# Designing a nanobody against leucyl/phenylalanyl-tRNA--protein transferase

The nanobody covered a surface of leucyl/phenylalanyl-tRNA--protein transferase, from Pseudomonadota, in which strands bearing aromatic and aliphatic side chains were bordered by short helical stretches and largely polar loops. Every structure and binding outcome described here was predicted by computation rather than measured.

Target sequence: MIPWLAEHTPFPPVASARQEPNGLLAAGGSLTPERLLSAYRRGIFPWFSPGEPLLWWSPDPRMVLIPGEFKLSGSLAKVLRSSAFELRIDSAFEQVMKECAAPRGDQPGTWISDEMIAAYVELHRLGHAHSIESWQNGKLAGGLYGVAIGRMFYGESMFSRVSNASKIALHHLCQQPYDLIDCQMHTPHLASLGARLLPRDQFIASVSELTRINSTLAP

Starting binder sequence: EVQVVESGGGLVQPGGSLRLSCAASGFSLGYFRSRIAWYRQAPGNQHERVAIISVVGFTKYRDSVKGRFTISRDNAKNTGYLQMNSLKSEDTAVYYCATLGLSEEGFGGLEAYWGQGTQVTVSS

The predicted pose of the binder on its target:
């Protein structure tokens, strides 16, 4: 059984998260900016479907990308040299988020609640959530969004409508002043780009260090 | 390499029961964002979602099937199920399993994977 949180109830220890499903920690509470930022500082994030209660997660292990470890393939390097994409930051945050929420395939639809969209748009308005966007011919071709605290960037989601558009955005994220990018869960493609798994306790230790740092000036 | 395969359809009389299965391979249904949904399409109609279940077992049903259909999942077997009881002629359709899994393109991406469909015919 997982705890149900009231508005002021502290999150339980992340070690109490279930193994099945991996990382399920708690239910309830709110999506206020204060609550969200408090969760991220402890390695916790929300995810729930429309109609579900609010759910909080801290998976073990955690997939991370250290910016200096990004593996730039020969084909991706060619794309960068060609200047096929224009990179922008924060010019279309809500559009990026909505594109990420639409599943790829034959049946379109949104798998994220309007409540979550509103919460992250508010974090963006307050300067805590950001998008990195790949544009081609004046159209949004791909991108990613996430939350930034200190030198941490918590990757939430990515999308690509044009080959390489999301990889170019991820490469651009690695050029920003972050020391660690949270990628949530392992995939073979993230591993091929240089991401690797950390045990959750090591991830939390890194988060504690990197979120204490004031990032108003680039390092 | 990613595959979703439905089974369990067939011909049944009104009031009868069928159990549909949705087997996934090439990706895990245990991912925290995963969902299994059943859709159906009758001739002349648009696709409609019949039921959906989250990784934590939270379910939602179309009003016309509430109390008659039960969606479930077995993450260890990477399989979803739709138990259909008290079947009516208006339930006749091709039933499709849709799974929502992590996109291989990057972090947090979502990809819908569809089966080819299984025919359910309710006829006296």

Residues are numbered sequentially along each chain, not by an antibody scheme. At the start, the binder's CDR1 lay against target W47, W57 and M185, its CDR2 against target L24, E52 and L55, and its CDR3 along the target strand from G155 to M158. Each variant was made from, and compared with, the best design up to that point, called the parent sequence.

1. V56->Y + F107->Y made predicted binding much weaker. In the parent sequence, V56 of CDR2 rested against target L24, L55 and W57, while F107 of CDR3 sat among target L144, M158, C183 and L190. The variant could not be placed reliably on the target. Extra bulk or a buried hydroxyl may have suited these nonpolar sites poorly, but neither mutation could be blamed individually.

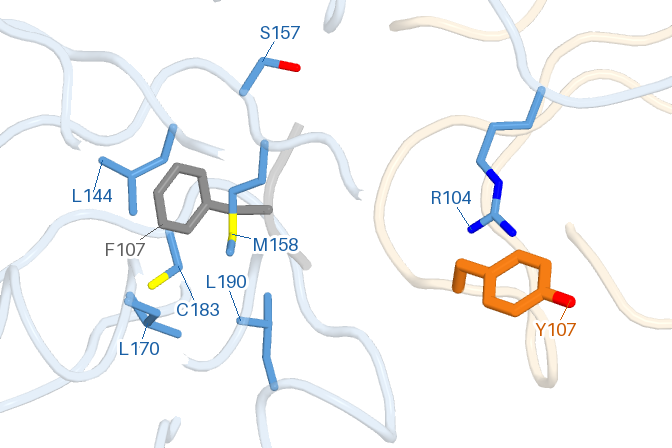
F107->Y laid onto the parent's pose near target L144, M158, C183 and L190, with the old side chain gray, the new one orange and target residues blue. Only one of the repeated predictions is pictured each time, with dashes for its possible hydrogen bonds; the discussion ignores those that don't recur across predictions.

2. With R33->V + L100->F + E105->W + G106->V, predicted binding was far weaker. R33 of CDR1 had lain against target W47 and hydrogen-bonded to target Q184 and the E156 backbone. In CDR3, L100 had met target P103 and W111, whereas E105 and G106 only grazed the surface. Valine cannot replace arginine's side-chain hydrogen bonds, which may have mattered, but no dependable model of the complex emerged to show the cause.

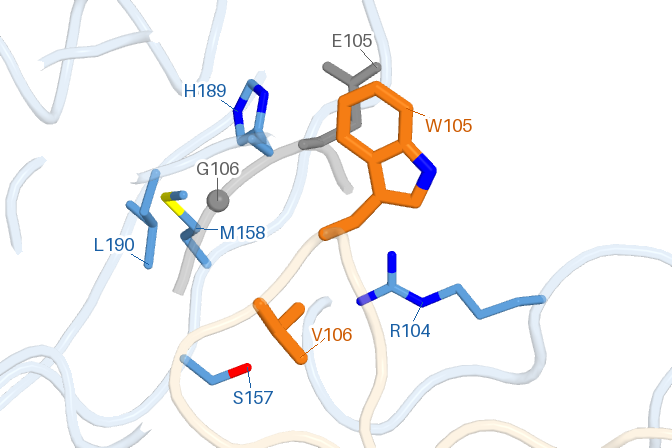
E105->W + G106->V beside target R104, S157, M158, H189 and L190.

3. E104->H left predicted binding about the same, and the parent sequence was kept. The CDR3 glutamate had brushed target H189, and histidine likewise only skimmed target T187 and H189. So loose a contact probably made little demand on the side chain. Losses elsewhere, including a backbone hydrogen bond between binder L110 and target R104, carried no evident cost.

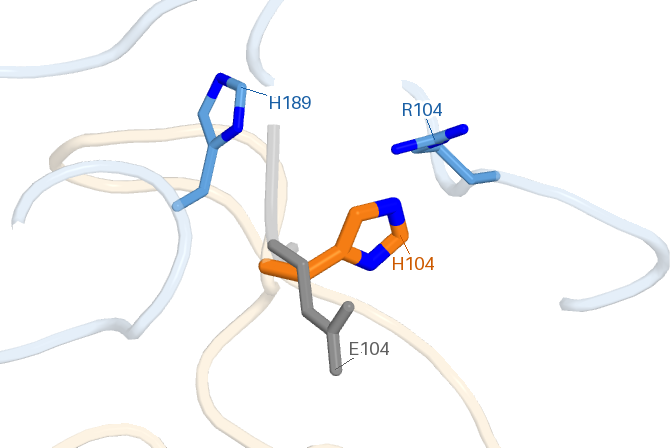
E104->H with target R104 and H189.

4. F32->Y + R35->E gave stronger predicted binding, and the variant became the parent sequence. In CDR1, Y32 preserved the phenylalanine's packing against target F45, W47 and W57 and added a hydrogen bond to target Q184, although contact with M185 lapsed. Binder E35, like the arginine before it, hydrogen-bonded to target S49 and touched W111. New hydrogen bonds also joined the binder's E105 backbone to target H189, and binder W114 to target Q107. Tyrosine plausibly suited an aromatic site with a polar edge, but the gain belonged to the pair of mutations.

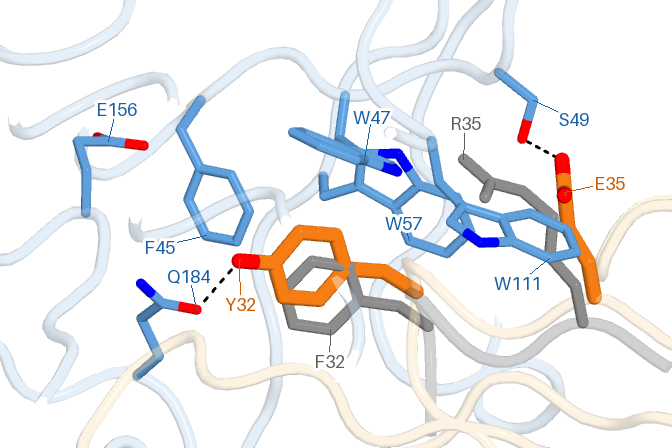
F32->Y + R35->E among target F45, W47, S49, W57, W111 and Q184.

5. Predicted binding was essentially unchanged by I52->W, which was not retained. In CDR2, the isoleucine had touched target W111, and the larger indole leaned on target S49 instead. Binder W114 also lost its hydrogen bond to target Q107. The added bulk apparently exchanged one contact for another without net benefit.

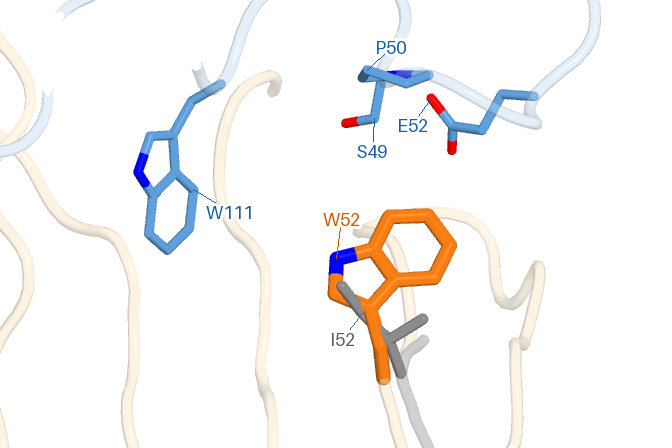
I52->W near target S49, P50, E52 and W111.

6. Y32->P weakened predicted binding greatly. Proline touched target W57 and M185 but gave up the tyrosine's contacts with target F45, W47 and Q184. Although binder R33 gained a hydrogen bond to target Q184, the CDR3 backbone lost its bonds to target S157 and M158. This single mutation suggested that the aromatic ring was an anchor, though proline's restricted backbone may also have distorted CDR1.

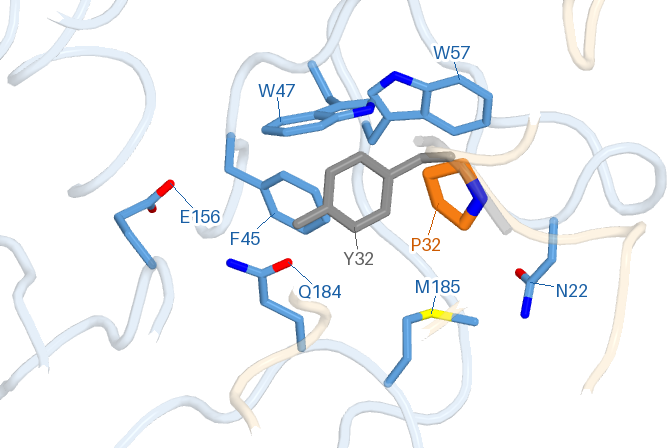
Y32->P with target F45, W47, W57, Q184 and M185.

7. For V55->R + E104->T + F107->N + E111->Q, predicted binding was much weaker. Binder V55 had contacted target P21 and W57, and F107 had filled the site formed by target L144, M158 and C183. The two glutamates had made only glancing contact. The variant's position on the target was too uncertain to interpret, but placing charged or polar groups at two hydrophobic contacts was a plausible cause.

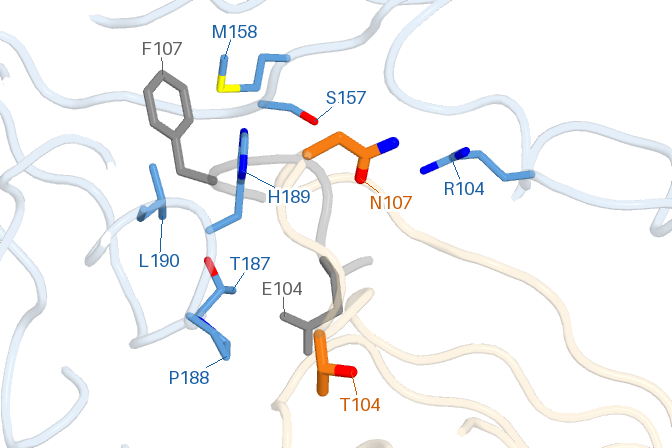
F107->N + E104->T laid onto the parent's pose near target S157, M158, T187 and H189.

8. I52->W + L102->P + L110->E + A112->L strengthened predicted binding, and all four mutations were carried forward. Binder residue 52 again traded target W111 for S49. In CDR3, P102 and L112 kept their predecessors' contacts with target T187 and Q107, respectively, while residue 110 went from grazing target C100 and A101 to grazing W47 and W111. Binder Y32 gained contact with target M185, but hydrogen bonds to target M158 and Q107 disappeared. These contacts did not readily explain the gain. Since I52->W alone had been neutral, the CDR3 mutations probably contributed, perhaps by shaping the loop.

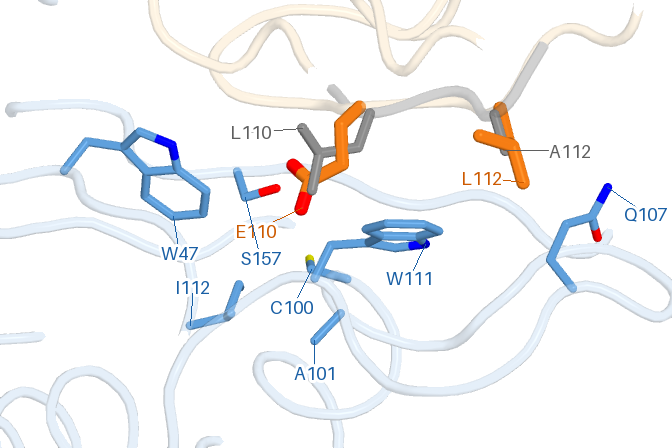
L110->E + A112->L near target W47, C100, A101, Q107 and W111.

9. Predicted binding became stronger with G109->A, which joined the parent sequence. The CDR3 glycine had scarcely reached target S157, and alanine was similarly marginal against M158. Nearby, however, binder F107 recovered its backbone hydrogen bond with target M158, and binder R33 gained a bond to S157, while binder Y39 lost contact with target P108. Alanine permits fewer backbone conformations than glycine, so it may have steadied the loop against the target strand.

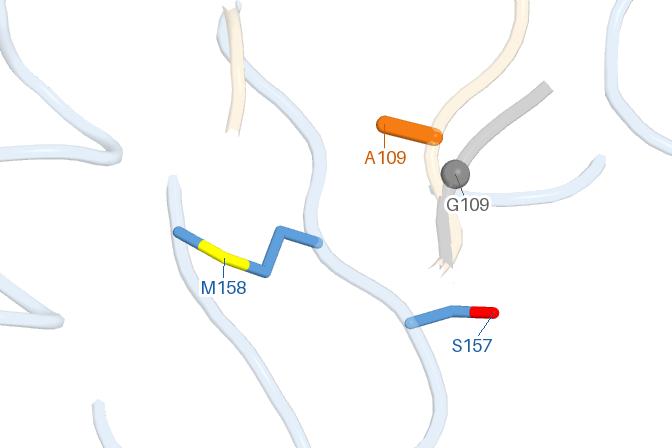
G109->A beside target S157 and M158.

10. E105->D made no appreciable difference to predicted binding. The CDR3 glutamate had rested on target S160 and hydrogen-bonded to S166. The shorter aspartate kept the bond to S166, packed against that residue and formed a salt bridge with target R104. The cost of desolvating the charges may have offset the new pairing, and the parent sequence kept E105.

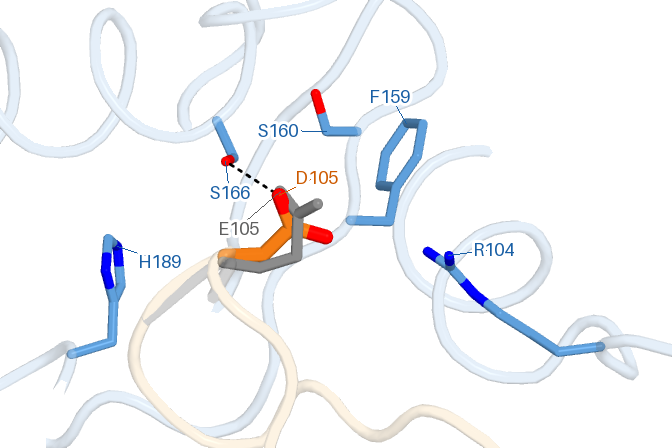
E105->D with target R104, S160 and S166.

11. After T59->A, predicted binding stayed about level, and the mutation was not adopted. Neither threonine nor alanine at this CDR2 position made persistent contact with the target, which probably explained the tolerance. An added contact between binder L112 and target Q107 brought no clear benefit.

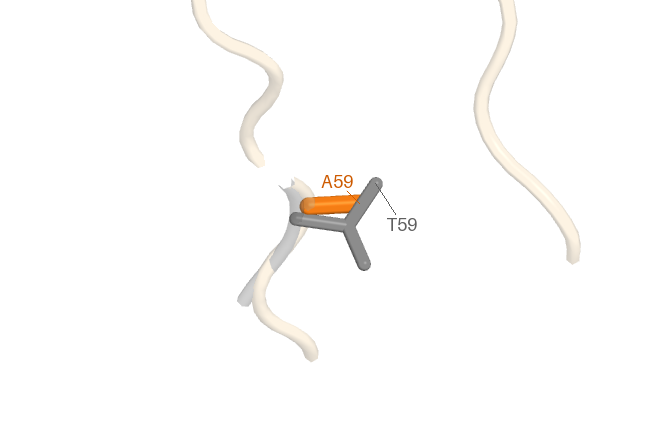
T59->A, with no target residue close enough to be drawn.

12. Y31->F + W52->I + F107->M + L112->D produced far weaker predicted binding. Binder residue 31 moved from target T187 to N22 and M185, and I52 lost the tryptophan's packing against target S49 and P50. Binder M107 still reached target L144 and M158 but lacked the contact with C183 and the backbone bond to M158. Binder D112 touched target Q107 without the leucine's backbone bond to it or its contact with target P108. Losses across several loops may have added up.

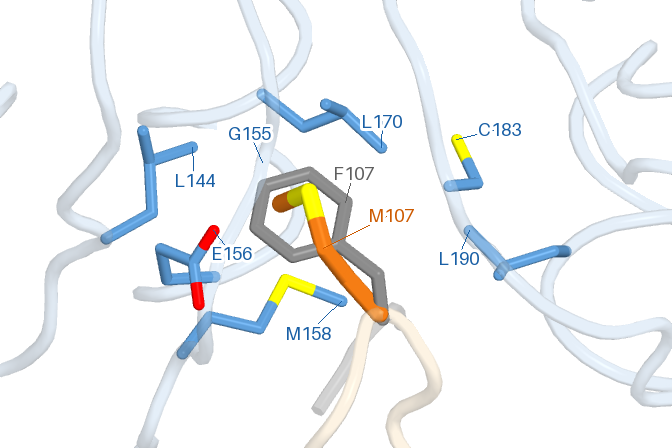
F107->M among target L144, G155, M158, C183 and L190.

13. Predicted binding was much weaker for F58->W + E104->R + F107->I + G108->D. The binder shifted on the target. In CDR2, W58 extended its contact from target E52 to P53 and L55, and K60 formed a salt bridge with target E52. In CDR3, however, I107 retained only target M158, and residues 104 and 108 lost their backbone bonds to target H189 and S157, respectively. CDR1 also lost hydrogen bonds to target Q184 and S157. Aspartate may not have fitted where glycine had approached the strand, although that mutation was not tested alone.

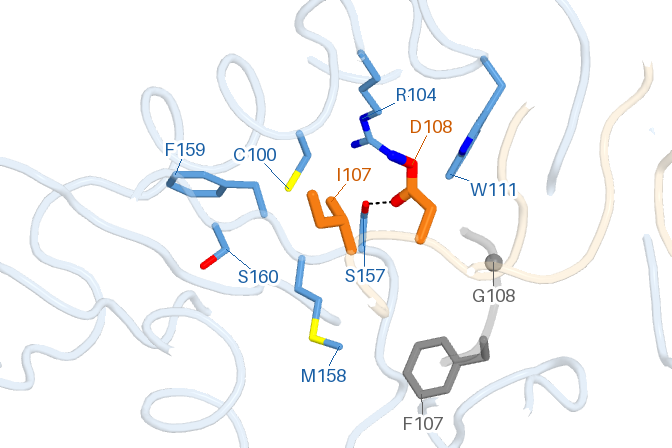
F107->I + G108->D near target S157, M158 and F159, with the parent binder laid onto the new pose.

14. F107->I alone left predicted binding roughly unchanged, so the parent sequence kept F107. Isoleucine gave up the ring's contacts with target L144, E156 and S157 but held those with G155, M158 and C183, along with the backbone bond to M158. A branched hydrophobic side chain thus seemed sufficient, and this mutation by itself did not account for variant 13.

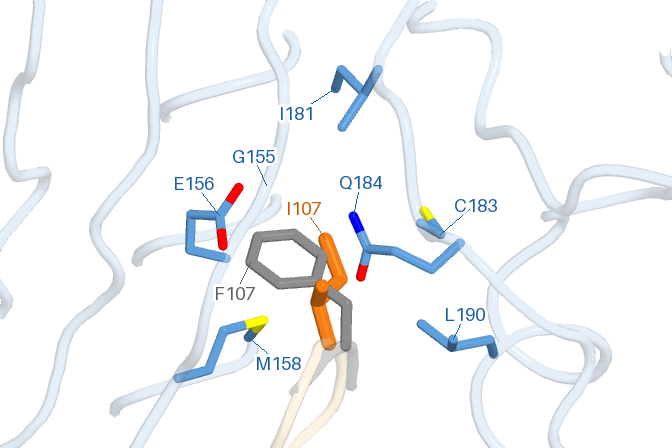
F107->I among target G155, E156, M158 and C183.

15. On its own, E104->R made predicted binding far weaker. The glutamate in this parent sequence packed against target H189 and bonded to it through the backbone, whereas arginine hardly reached it. Binder R33 also lost its bond to target S157, and binder E105 its contact with target S160. A long, positive side chain may have unsettled the loop, which could also help explain variant 13. Histidine had been tolerated in variant 3, but in a parent where this position was only loosely engaged.

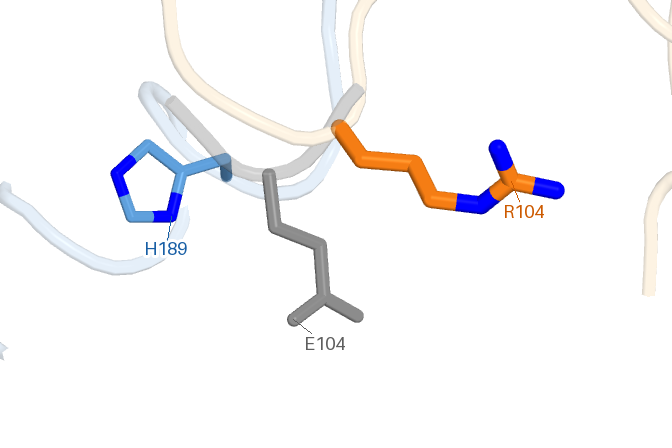
E104->R beside target H189.

16. E104->P resulted in weaker predicted binding and was set aside. Proline stayed against target H189 but lost the backbone hydrogen bond, and binder R33 again lost its bond to target S157. The preserved packing may explain why the penalty was smaller than with arginine.

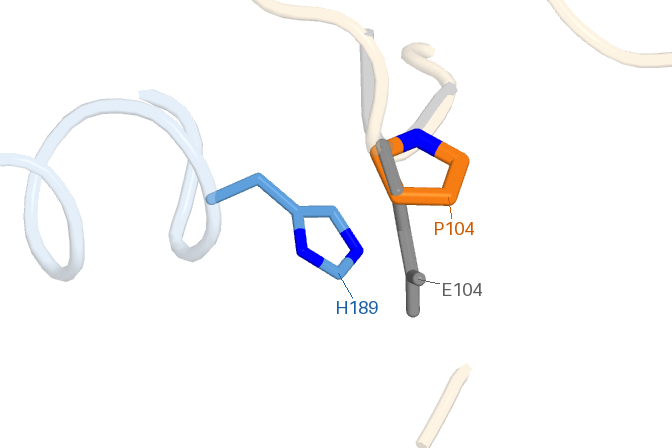
E104->P beside target H189.

The best design was variant 9, which carried F32->Y + R35->E + I52->W + L102->P + G109->A + L110->E + A112->L. Its interface was modelled with confidence, and its predicted binding was far stronger than that of the starting design.

Final binder sequence: EVQVVESGGGLVQPGGSLRLSCAASGFSLGYYRSEIAWYRQAPGNQHERVAWISVVGFTKYRDSVKGRFTISRDNAKNTGYLQMNSLKSEDTAVYYCATLGPSEEGFGAEELYWGQGTQVTVSS

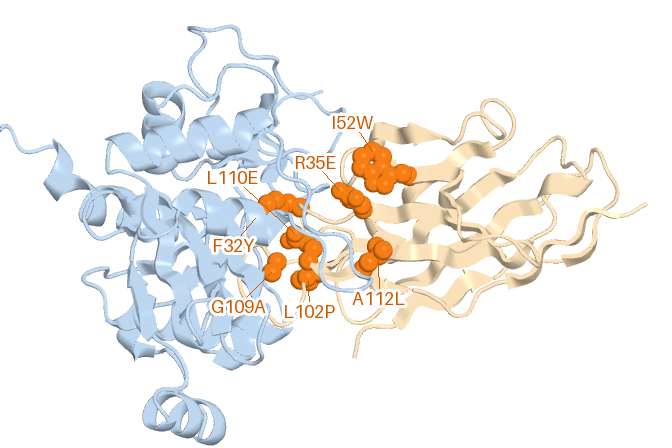
The final complex, with the target pale blue, the binder pale orange and side chains that differ from the start shown as orange spheres.

Overall, the predictions favored a binder anchored at two sites. In CDR1, they favored an aromatic residue at 32 against target F45, W47 and W57, with tyrosine also bonding to Q184, and R33 alongside to reach target E156 and S157. In CDR3, they favored a hydrophobic residue at 107, either phenylalanine or isoleucine, followed by small G108 and A109, with the loop backbone bonded to target S157 and M158. Supporting contacts came from binder E104 at target H189, an acidic residue at binder 105 near target S166, and binder V55 and V56 against target W57. The clearest substitutions to avoid were proline at 32 and arginine or proline at 104. Polar side chains at 107, aspartate at 108 and removal of R33 were also suspect, though they appeared only in combination with other mutations.